The site on this target posed a mixed chemical problem: hydrophobic patches on its helices lay among lysines and arginines, while the nearby tail was strongly acidic and ended in a phenylalanine. A binder had to cover nonpolar surface while facing charges of both signs. The target was subunit IID of a PTS mannose transporter from Propionibacteriaceae, and the binder was a 67-residue minibinder with three helices. All structures and outcomes here were computed, so they are plausible predictions that no experiment has checked.

Target sequence: MTHLVIATHAHLADALRDAAGMLLGDVQGVSAVNFVPGQTVAELIAQYTQIVEDTPDTEVLFLVDLFGGSPYNAAVQFIAGRTGFDVVSGVNLPMLLETLIKRMRGVGLVDLVDVAEQGGSSGIRTYHEALARISSAEADADDDESF

Starting binder sequence: SDDELSEEIDELFEEAEEMLRNGDYSDFQRREFYAELRSARRKRDAGEDLDEIIDELLYLQVIFRFV

Here is the predicted structure of the unmutated complex.
Amino acid sequence: MTHLVIATHAHLADALRDAAGMLLGDVQGVSAVNFVPGQTVAELIAQYTQIVEDTPDTEVLFLVDLFGGSPYNAAVQFIAGRTGFDVVSGVNLPMLLETLIKRMRGVGLVDLVDVAEQGGSSGIRTYHEALARISSAEADADDDESF
Amino acid sequence: SDDELSEEIDELFEEAEEMLRNGDYSDFQRREFYAELRSARRKRDAGEDLDEIIDELLYLQVIFRFV
Repeated sequence: MTHLVIATHAHLADALRDAAGMLLGDVQGVSAVNFVPGQTVAELIAQYTQIVEDTPDTEVLFLVDLFGGSPYNAAVQFIAGRTGFDVVSGVNLPMLLETLIKRMRGVGLVDLVDVAEQGGSSGIRTYHEALARISSAEADADDDESF
Repeated sequence: SDDELSEEIDELFEEAEEMLRNGDYSDFQRREFYAELRSARRKRDAGEDLDEIIDELLYLQVIFRFV
């Protein structure tokens, strides 16, 4: 089972893990790392190191908030030259949920990276897109009695 | 096997349809959920990957279920 590390500015990582727990119930194999004022990249790397040492023989996927931010840079530096790791930026709740669902289905790291990227993007919808999807589905219902 | 996946998909659709009928949704929420289930049904009818359809249905159930 791939271990997830959510690493963000402020307490967003904790909040994302809490929200996933509310929606999916008891969520295992997820670490939250908050990057708060006064911390350094070296301290982030130390925390990542401890997490990975506590999850031996496990692939690890980092879900970070901002491309180029300290959580991202620490993750990239931590995994450089190693296998069994990857990093996805732009973490949001749809990304986290899709990744957790696929992980529960036995999907491994390489495919989870694509899942996270696509889940984070496809979970962003506008109201006007929602109206279009509703209209299309209702038009099809006139031609088909099943879902 | 594909037969086992098809049975799982049928069960997931039945569960989602029950949620749609019984859930405490606004008109807009119900129409959105319906639209998503129609989209998943079309993917199945088009012969898309059964594992992907299962995961989509699981995700839809998470989104439309409240604690």

Each mutant was built on the working design, the best one so far, and compared with it. Edited positions always belong to the binder.

The first mutant changed E to D at position 17 and Y to T at position 34, and its expected binding was on par with the starting design's. Both original residues had rested on the target's terminal F147, and Y34 had also reached target A137 and A141. Neither shorter replacement held a steady contact, which suggested that these contacts were dispensable. The edits were not kept.

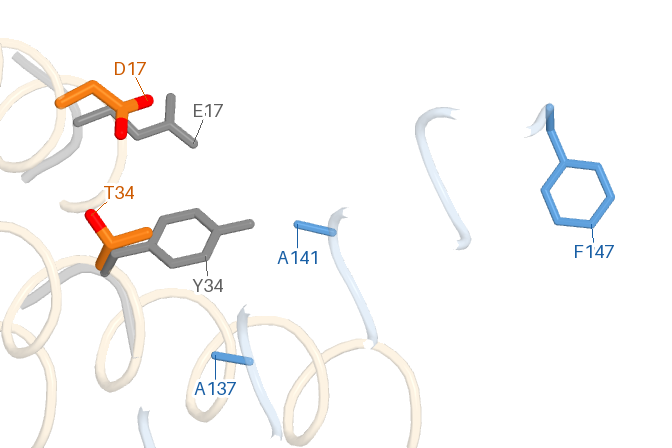
Y to T at position 34 and E to D at position 17 near target A137, A141 and F147, with old side chains gray, new ones orange and target residues blue. These views use one predicted model apiece and draw its polar contacts as dashes; the text counts only contacts that most of the models share.

Changing R to M at position 38 and R to K at position 42 left predicted binding about the same. R38 had formed a salt bridge with target D144 and hydrogen bonds to the tail's backbone, whereas methionine only lay against target A137 and A141. K42 preserved the salt bridge to target D140. The polar network of R38 apparently added little net benefit, and the working design stood.

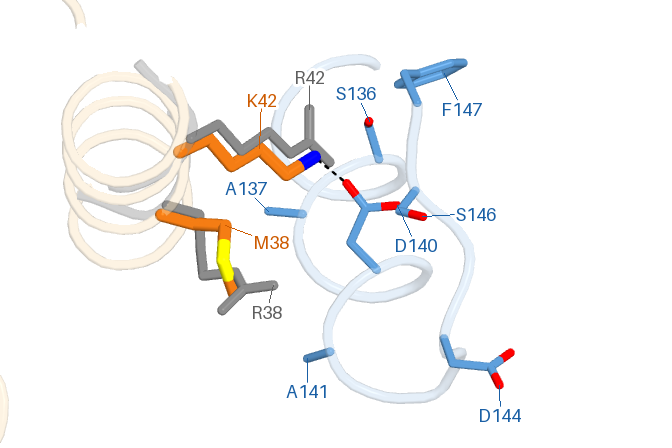
R to M at position 38 and R to K at position 42, with target A137, D140, A141 and D144.

For E to I at position 32 with V to W at position 62, the predicted change in binding was a decrease. E32 had lain against target I134, and V62, on the third helix, against target L23 and L24. The mutant could not be placed reliably, so its contacts offered no explanation, though tryptophan may have been too large. It was dropped.

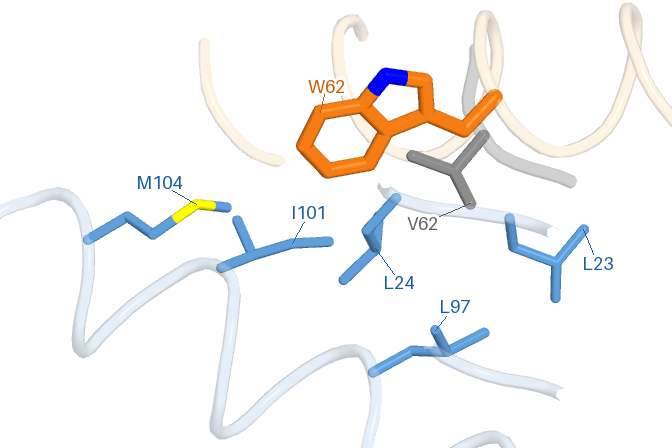
V to W at position 62, with target L23, L24, L97 and I101.

With R to T at position 31 and R to F at position 41, binding was expected to be weaker. R31 had covered target I134 and paired with E138, while R41 had contacted the target's F147 and hydrogen-bonded to its backbone. Neither replacement could supply a positive charge, but the binding pose was too uncertain to show what mattered. Both arginines stayed.

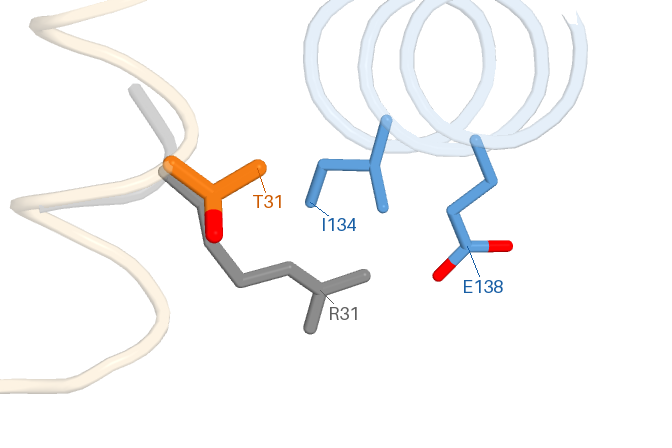
R to T at position 31, with target I134 and E138.

Changing D to S at position 55 and V to A at position 62 was predicted to make a far better binder. Serine gave up the aspartate's salt bridges to target K102 and R105 but still touched K102. Alanine only grazed target L23 and L24, and binder F66 gained contact with target M22. The smaller side chains may have let the third helix settle more comfortably, though neither could be credited alone. This became the working design.

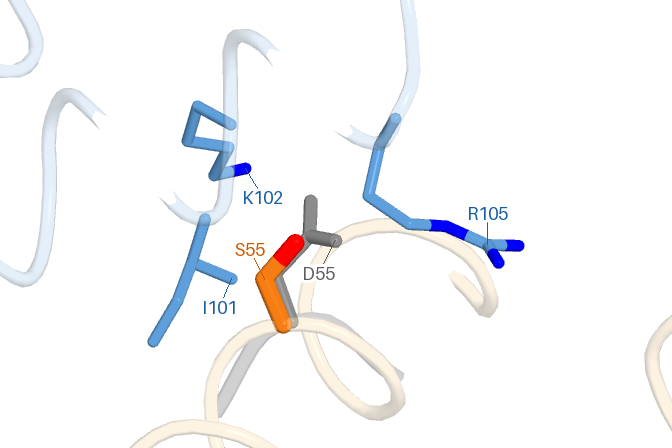
D to S at position 55, with target I101, K102 and R105.

For F to L at position 13 with E to L at position 32, computed binding decreased. Position 13, on the first helix, had no steady target contact before or after, and L32 met target I134 as glutamate had. Binder Y34, however, lost its hold on target A137, A141 and F147. The edited residues' own contacts did not explain the decline, and neither edit was kept.

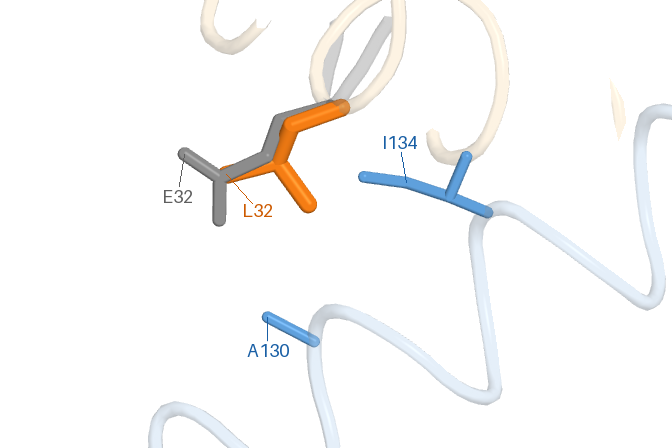
E to L at position 32, with target A130 and I134.

The mutant with A to Y at position 35 and A to L at position 62 was expected to bind far more weakly. Y35 spread from target I134 onto R133 and A137, and L62 pressed on target L23, L24 and L97. Meanwhile binder E36 lost its salt bridge to target R133, and binder Y34 lost contacts. The added bulk probably displaced neighboring interactions, and both alanines stayed.

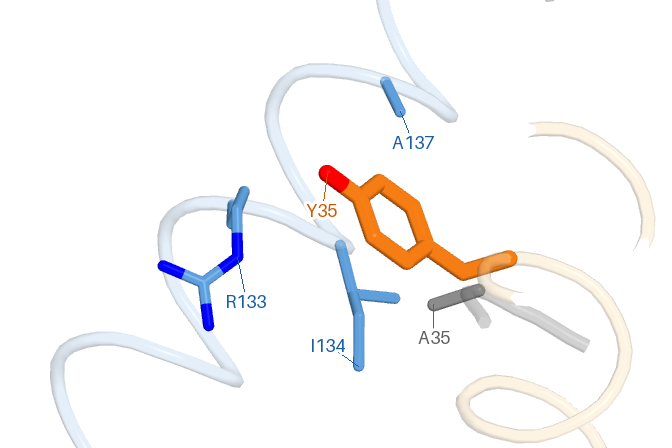
A to Y at position 35, with target R133, I134 and A137.

Changing D to M at position 51 and L to R at position 58 was predicted to leave a far poorer binder. Methionine still touched target R105 but could not replace the aspartate's salt bridge. R58 gave up leucine's hydrophobic contact with target I101 and put a positive charge beside R105. That arginine thus lost a partner and probably met repulsion. The mutant was discarded.

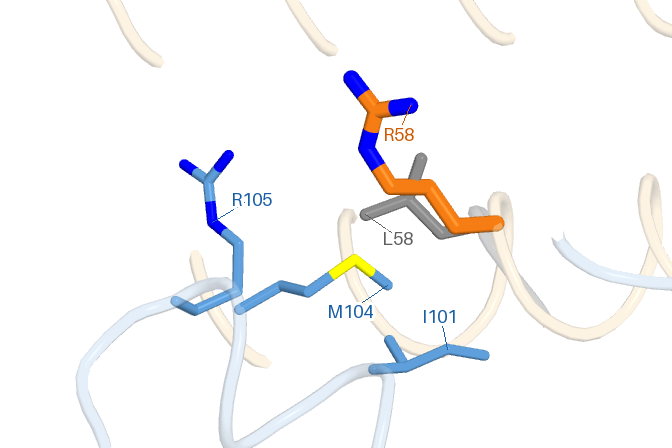
L to R at position 58, with target I101, M104 and R105.

For E to K at position 17 with Y to I at position 34, predicted binding increased. Both new residues lay against target F147, although position 34 no longer reached target A137 or A141, and binder R38 lost some contacts. Unlike the earlier aspartate and threonine, this pair kept hold of the phenylalanine, and lysine may also have suited the acidic tail. Both edits entered the working design.

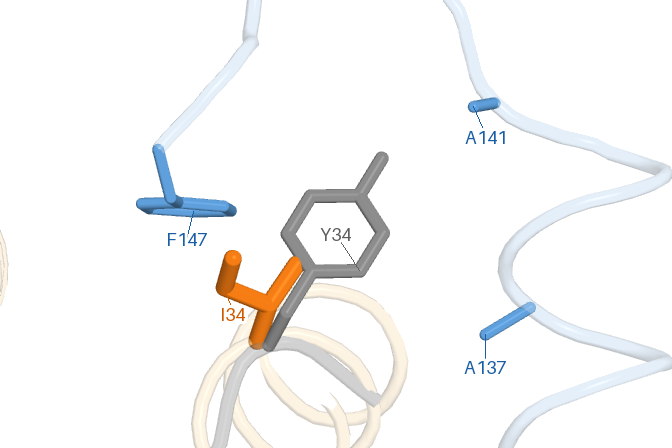
Y to I at position 34, with target A137, A141 and F147.

With S to R at position 55 and A to I at position 62, expected binding was far weaker. R55 gained a salt bridge to target E98, and I62 reached target L23, L24 and I101, but binder D51 lost its pairing with target R105. Enlarging these two positions plausibly pushed the third helix out of place despite the new contacts. Neither edit was kept.

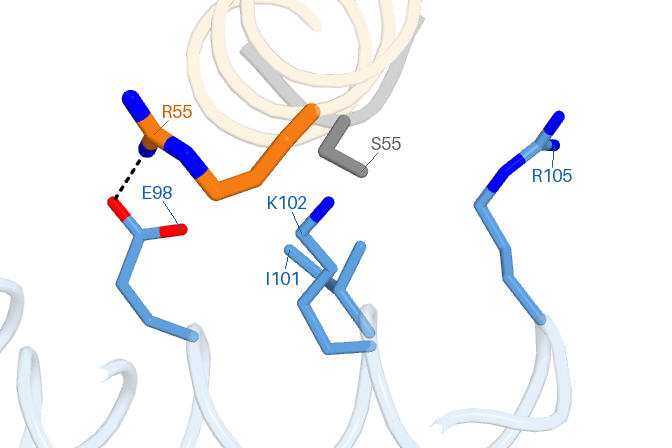
S to R at position 55, with target E98, I101, K102 and R105.

Changing E to Y at position 32, D to Q at position 51 and R to E at position 65 was predicted to give a poorer binder. Y32 retained contact with target I134 and hydrogen-bonded to R125. Q51 traded the salt bridge to target R105 for a hydrogen bond, and position 65 lost its faint touch on target L23. Removing acids near target arginines may have outweighed the new bonds. The working design stood.

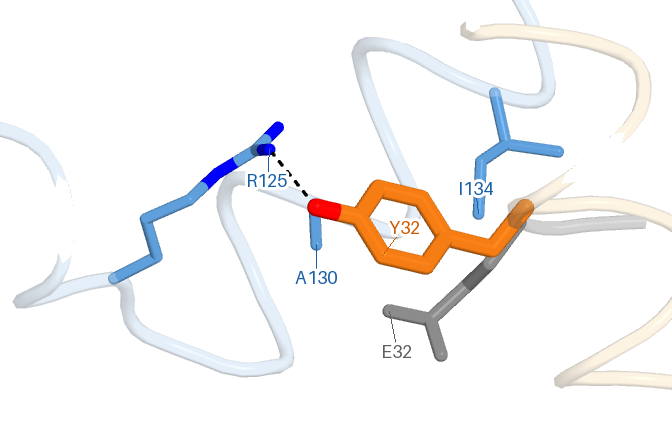
E to Y at position 32, with target R125, A130 and I134.

For E to K at position 32 with A to R at position 35, the computed change was a large decrease in binding. Both originals had sat against target I134; K32 made no steady contact, and R35 only brushed I134 and A137. Binder F28 lost target Y127, and binder R31 lost I134 and E138, despite gains along the tail. Long, positive side chains apparently unseated this end of the second helix, and both were rejected.

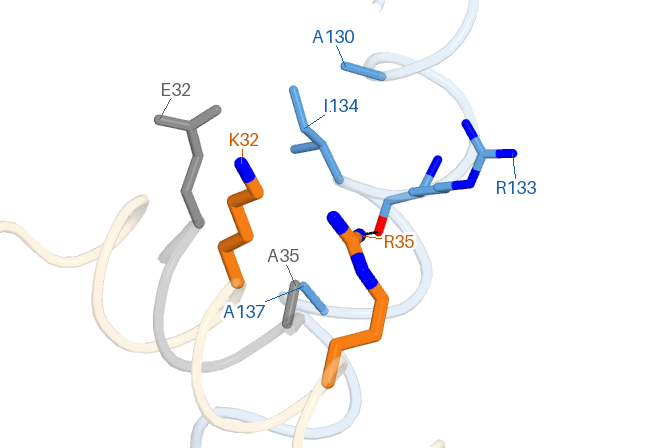
A to R at position 35 and E to K at position 32, with target A130, R133, I134 and A137.

The mutant with F to Y at position 13 and L to V at position 20 was expected to bind much more weakly. F13, which by then rested on target F147, gave way to a tyrosine that hydrogen-bonded to target E145. V20 lost leucine's light touch on F147. Binder K17 paired with E145, and binder R21 met F147 as R41 lost it. This rearrangement probably left the phenylalanine less well enclosed, and the edits were dropped.

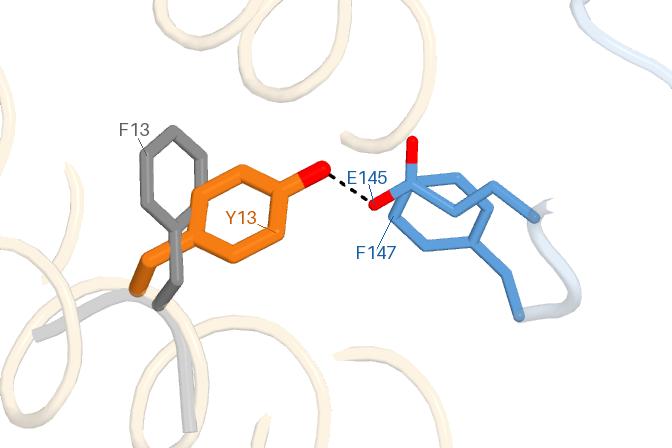
F to Y at position 13, with target E145 and F147.

Changing R to K at position 38, S to Y at position 39 and D to E at position 51 was predicted to make a better binder. Serine had scarcely reached target R133, whereas Y39 lay across R133 and A137 and hydrogen-bonded to their backbone. K38 touched target A137 in place of A141 and kept F147, while E51 preserved the salt bridge to target R105. Binder R42 gained a hydrogen bond to the A137 backbone. Tyrosine was a plausible contributor, but was not tested alone. All three edits joined the working design.

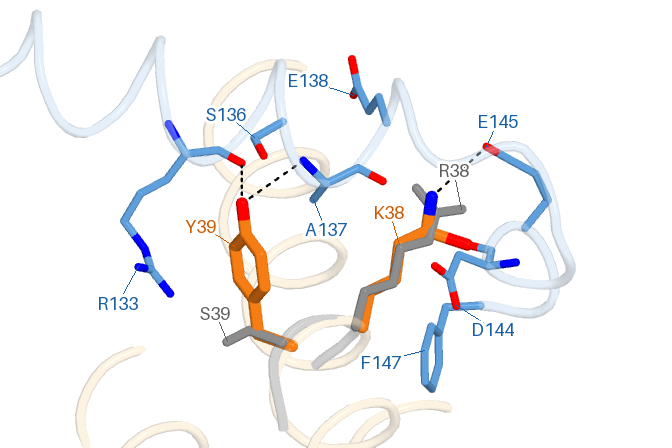
R to K at position 38 and S to Y at position 39, with target R133, A137 and F147.

For F to L at position 28 with R to Y at position 31, predicted binding fell. F28 had covered target Y127 and I134, but leucine only skimmed L131 and I134. Y31 stayed on target I134 without the arginine's salt bridge to E138. Either the thinner hydrophobic cover or the missing charge could have been responsible, and neither edit was kept.

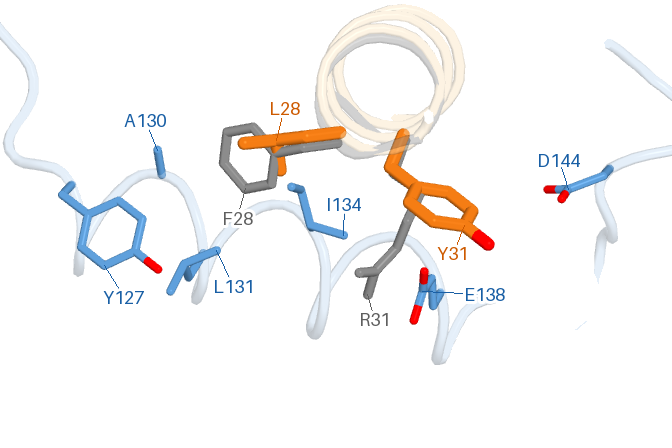
F to L at position 28 and R to Y at position 31, with target Y127, L131, I134 and E138.

With R to H at position 42, S to A at position 55 and V to E at position 67, expected binding was on par with the working design's. H42 hydrogen-bonded to target D140 in place of a salt bridge, and binder K38 took over from Y39 in bonding to the target's A137 backbone. A55 touched target K102 as serine had, suggesting that the hydroxyl was unnecessary. Position 67 made no steady contact in either form. The working design was retained.

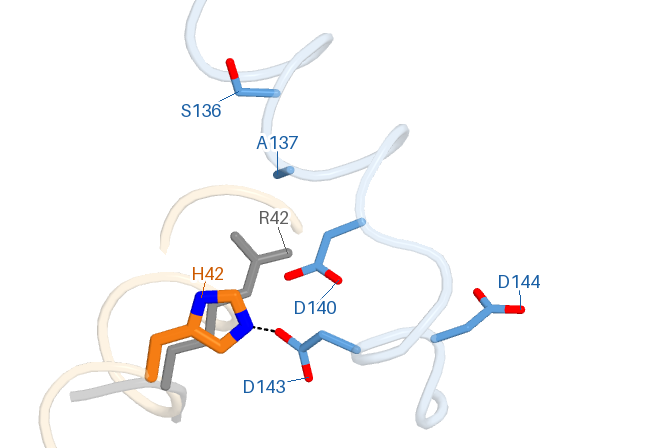
R to H at position 42, with target A137 and D140.

Changing R to Q at position 41 and R to K at position 42 left predicted binding essentially unchanged. Q41 exchanged contacts with target S146 and F147 for one with E145, an acid that binder D45 now also approached. K42 lost the bond to the target's A137 backbone but kept the D140 salt bridge. The tail seemed to accept several polar arrangements, and the edits were not adopted.

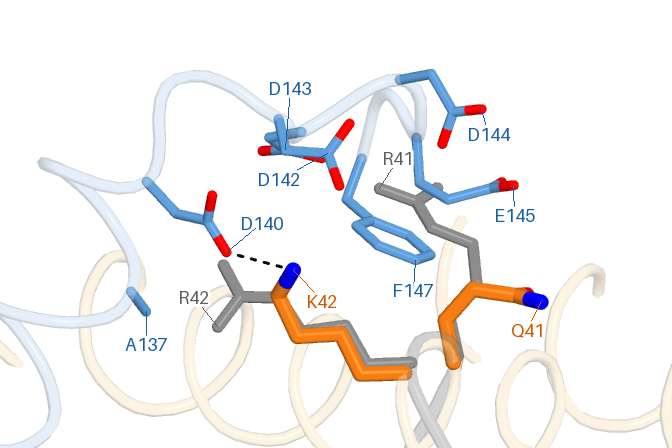
R to K at position 42 and R to Q at position 41, with target A137, D140, E145 and F147.

For K to H at position 38 with Y to W at position 59, modelled binding decreased. H38 hydrogen-bonded to target D140 but left F147, and binder R42 shifted from the target's A137 toward E145. W59 kept tyrosine's contacts with target L97, E98 and I101 and added a hydrogen bond to E98. The contacts gave no clear cause for the decline, and the mutant was set aside.

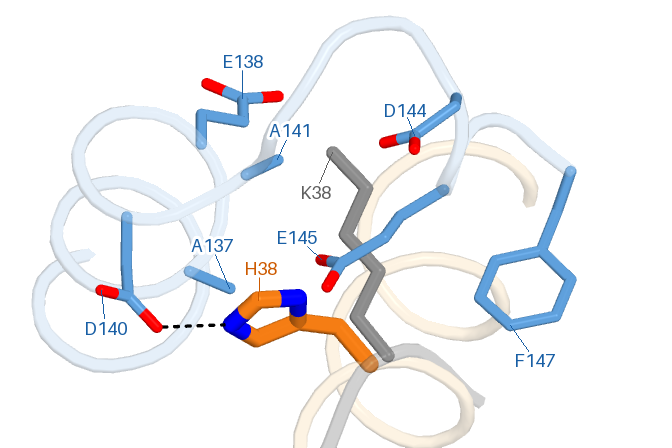
K to H at position 38, with target A137, D140, A141 and F147.

The mutant with E to K at position 36 and R to K at position 42 was expected to bind more weakly. E36 had bridged target R125 and R133, whereas lysine put a like charge near R125, and binder K38 and Y39 lost contacts nearby. K42 still paired with target D140. Since lysine at 42 had twice appeared in neutral mutants, the charge reversal at 36 was the likelier cause. Neither edit was kept.

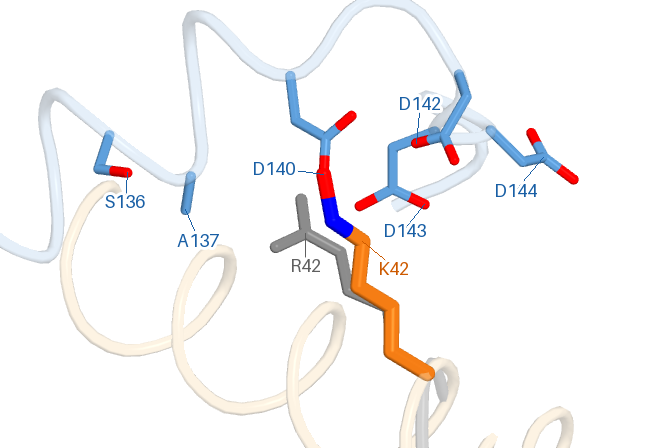
R to K at position 42, with target S136, A137 and D140.

The best design overall carried K17, I34, K38, Y39, E51, S55 and A62. It was predicted to bind far better than the starting design, with a confidently modelled interface.

Final binder sequence: SDDELSEEIDELFEEAKEMLRNGDYSDFQRREFIAELKYARRKRDAGEDLEEIISELLYLQAIFRFV

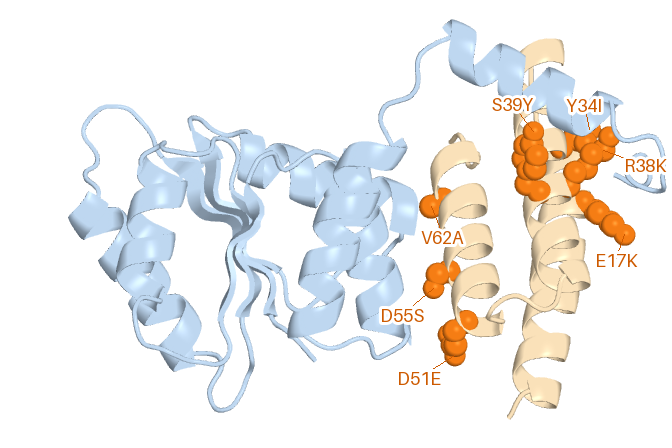
The final complex, with the target pale blue, the binder pale orange and side chains that differ from the start as orange spheres.

Although the edits always came in groups, the predictions favored a consistent pattern. Binder F13, K17, L20, I34, L37, K38 and R41 gathered around target F147. Binder F28 and R31 covered target I134, with R31 also pairing with E138, and a tyrosine at 39 lay across target R133 and A137. Binder L58 and Y59 supplied hydrophobic cover for target I101 and L97. Acids were favored at binder positions 36 and 51, facing target R125, R133 and R105, and every mutant that replaced E32 fared worse. Positions 41 and 42, beside the acidic tail, tolerated other polar residues.

The predictions also favored small side chains at binder positions 35, 55 and 62. They argued against adding bulk there, even when it brought new contacts, against placing positive charges beside the target's arginines, and against thinning the cover on target I134.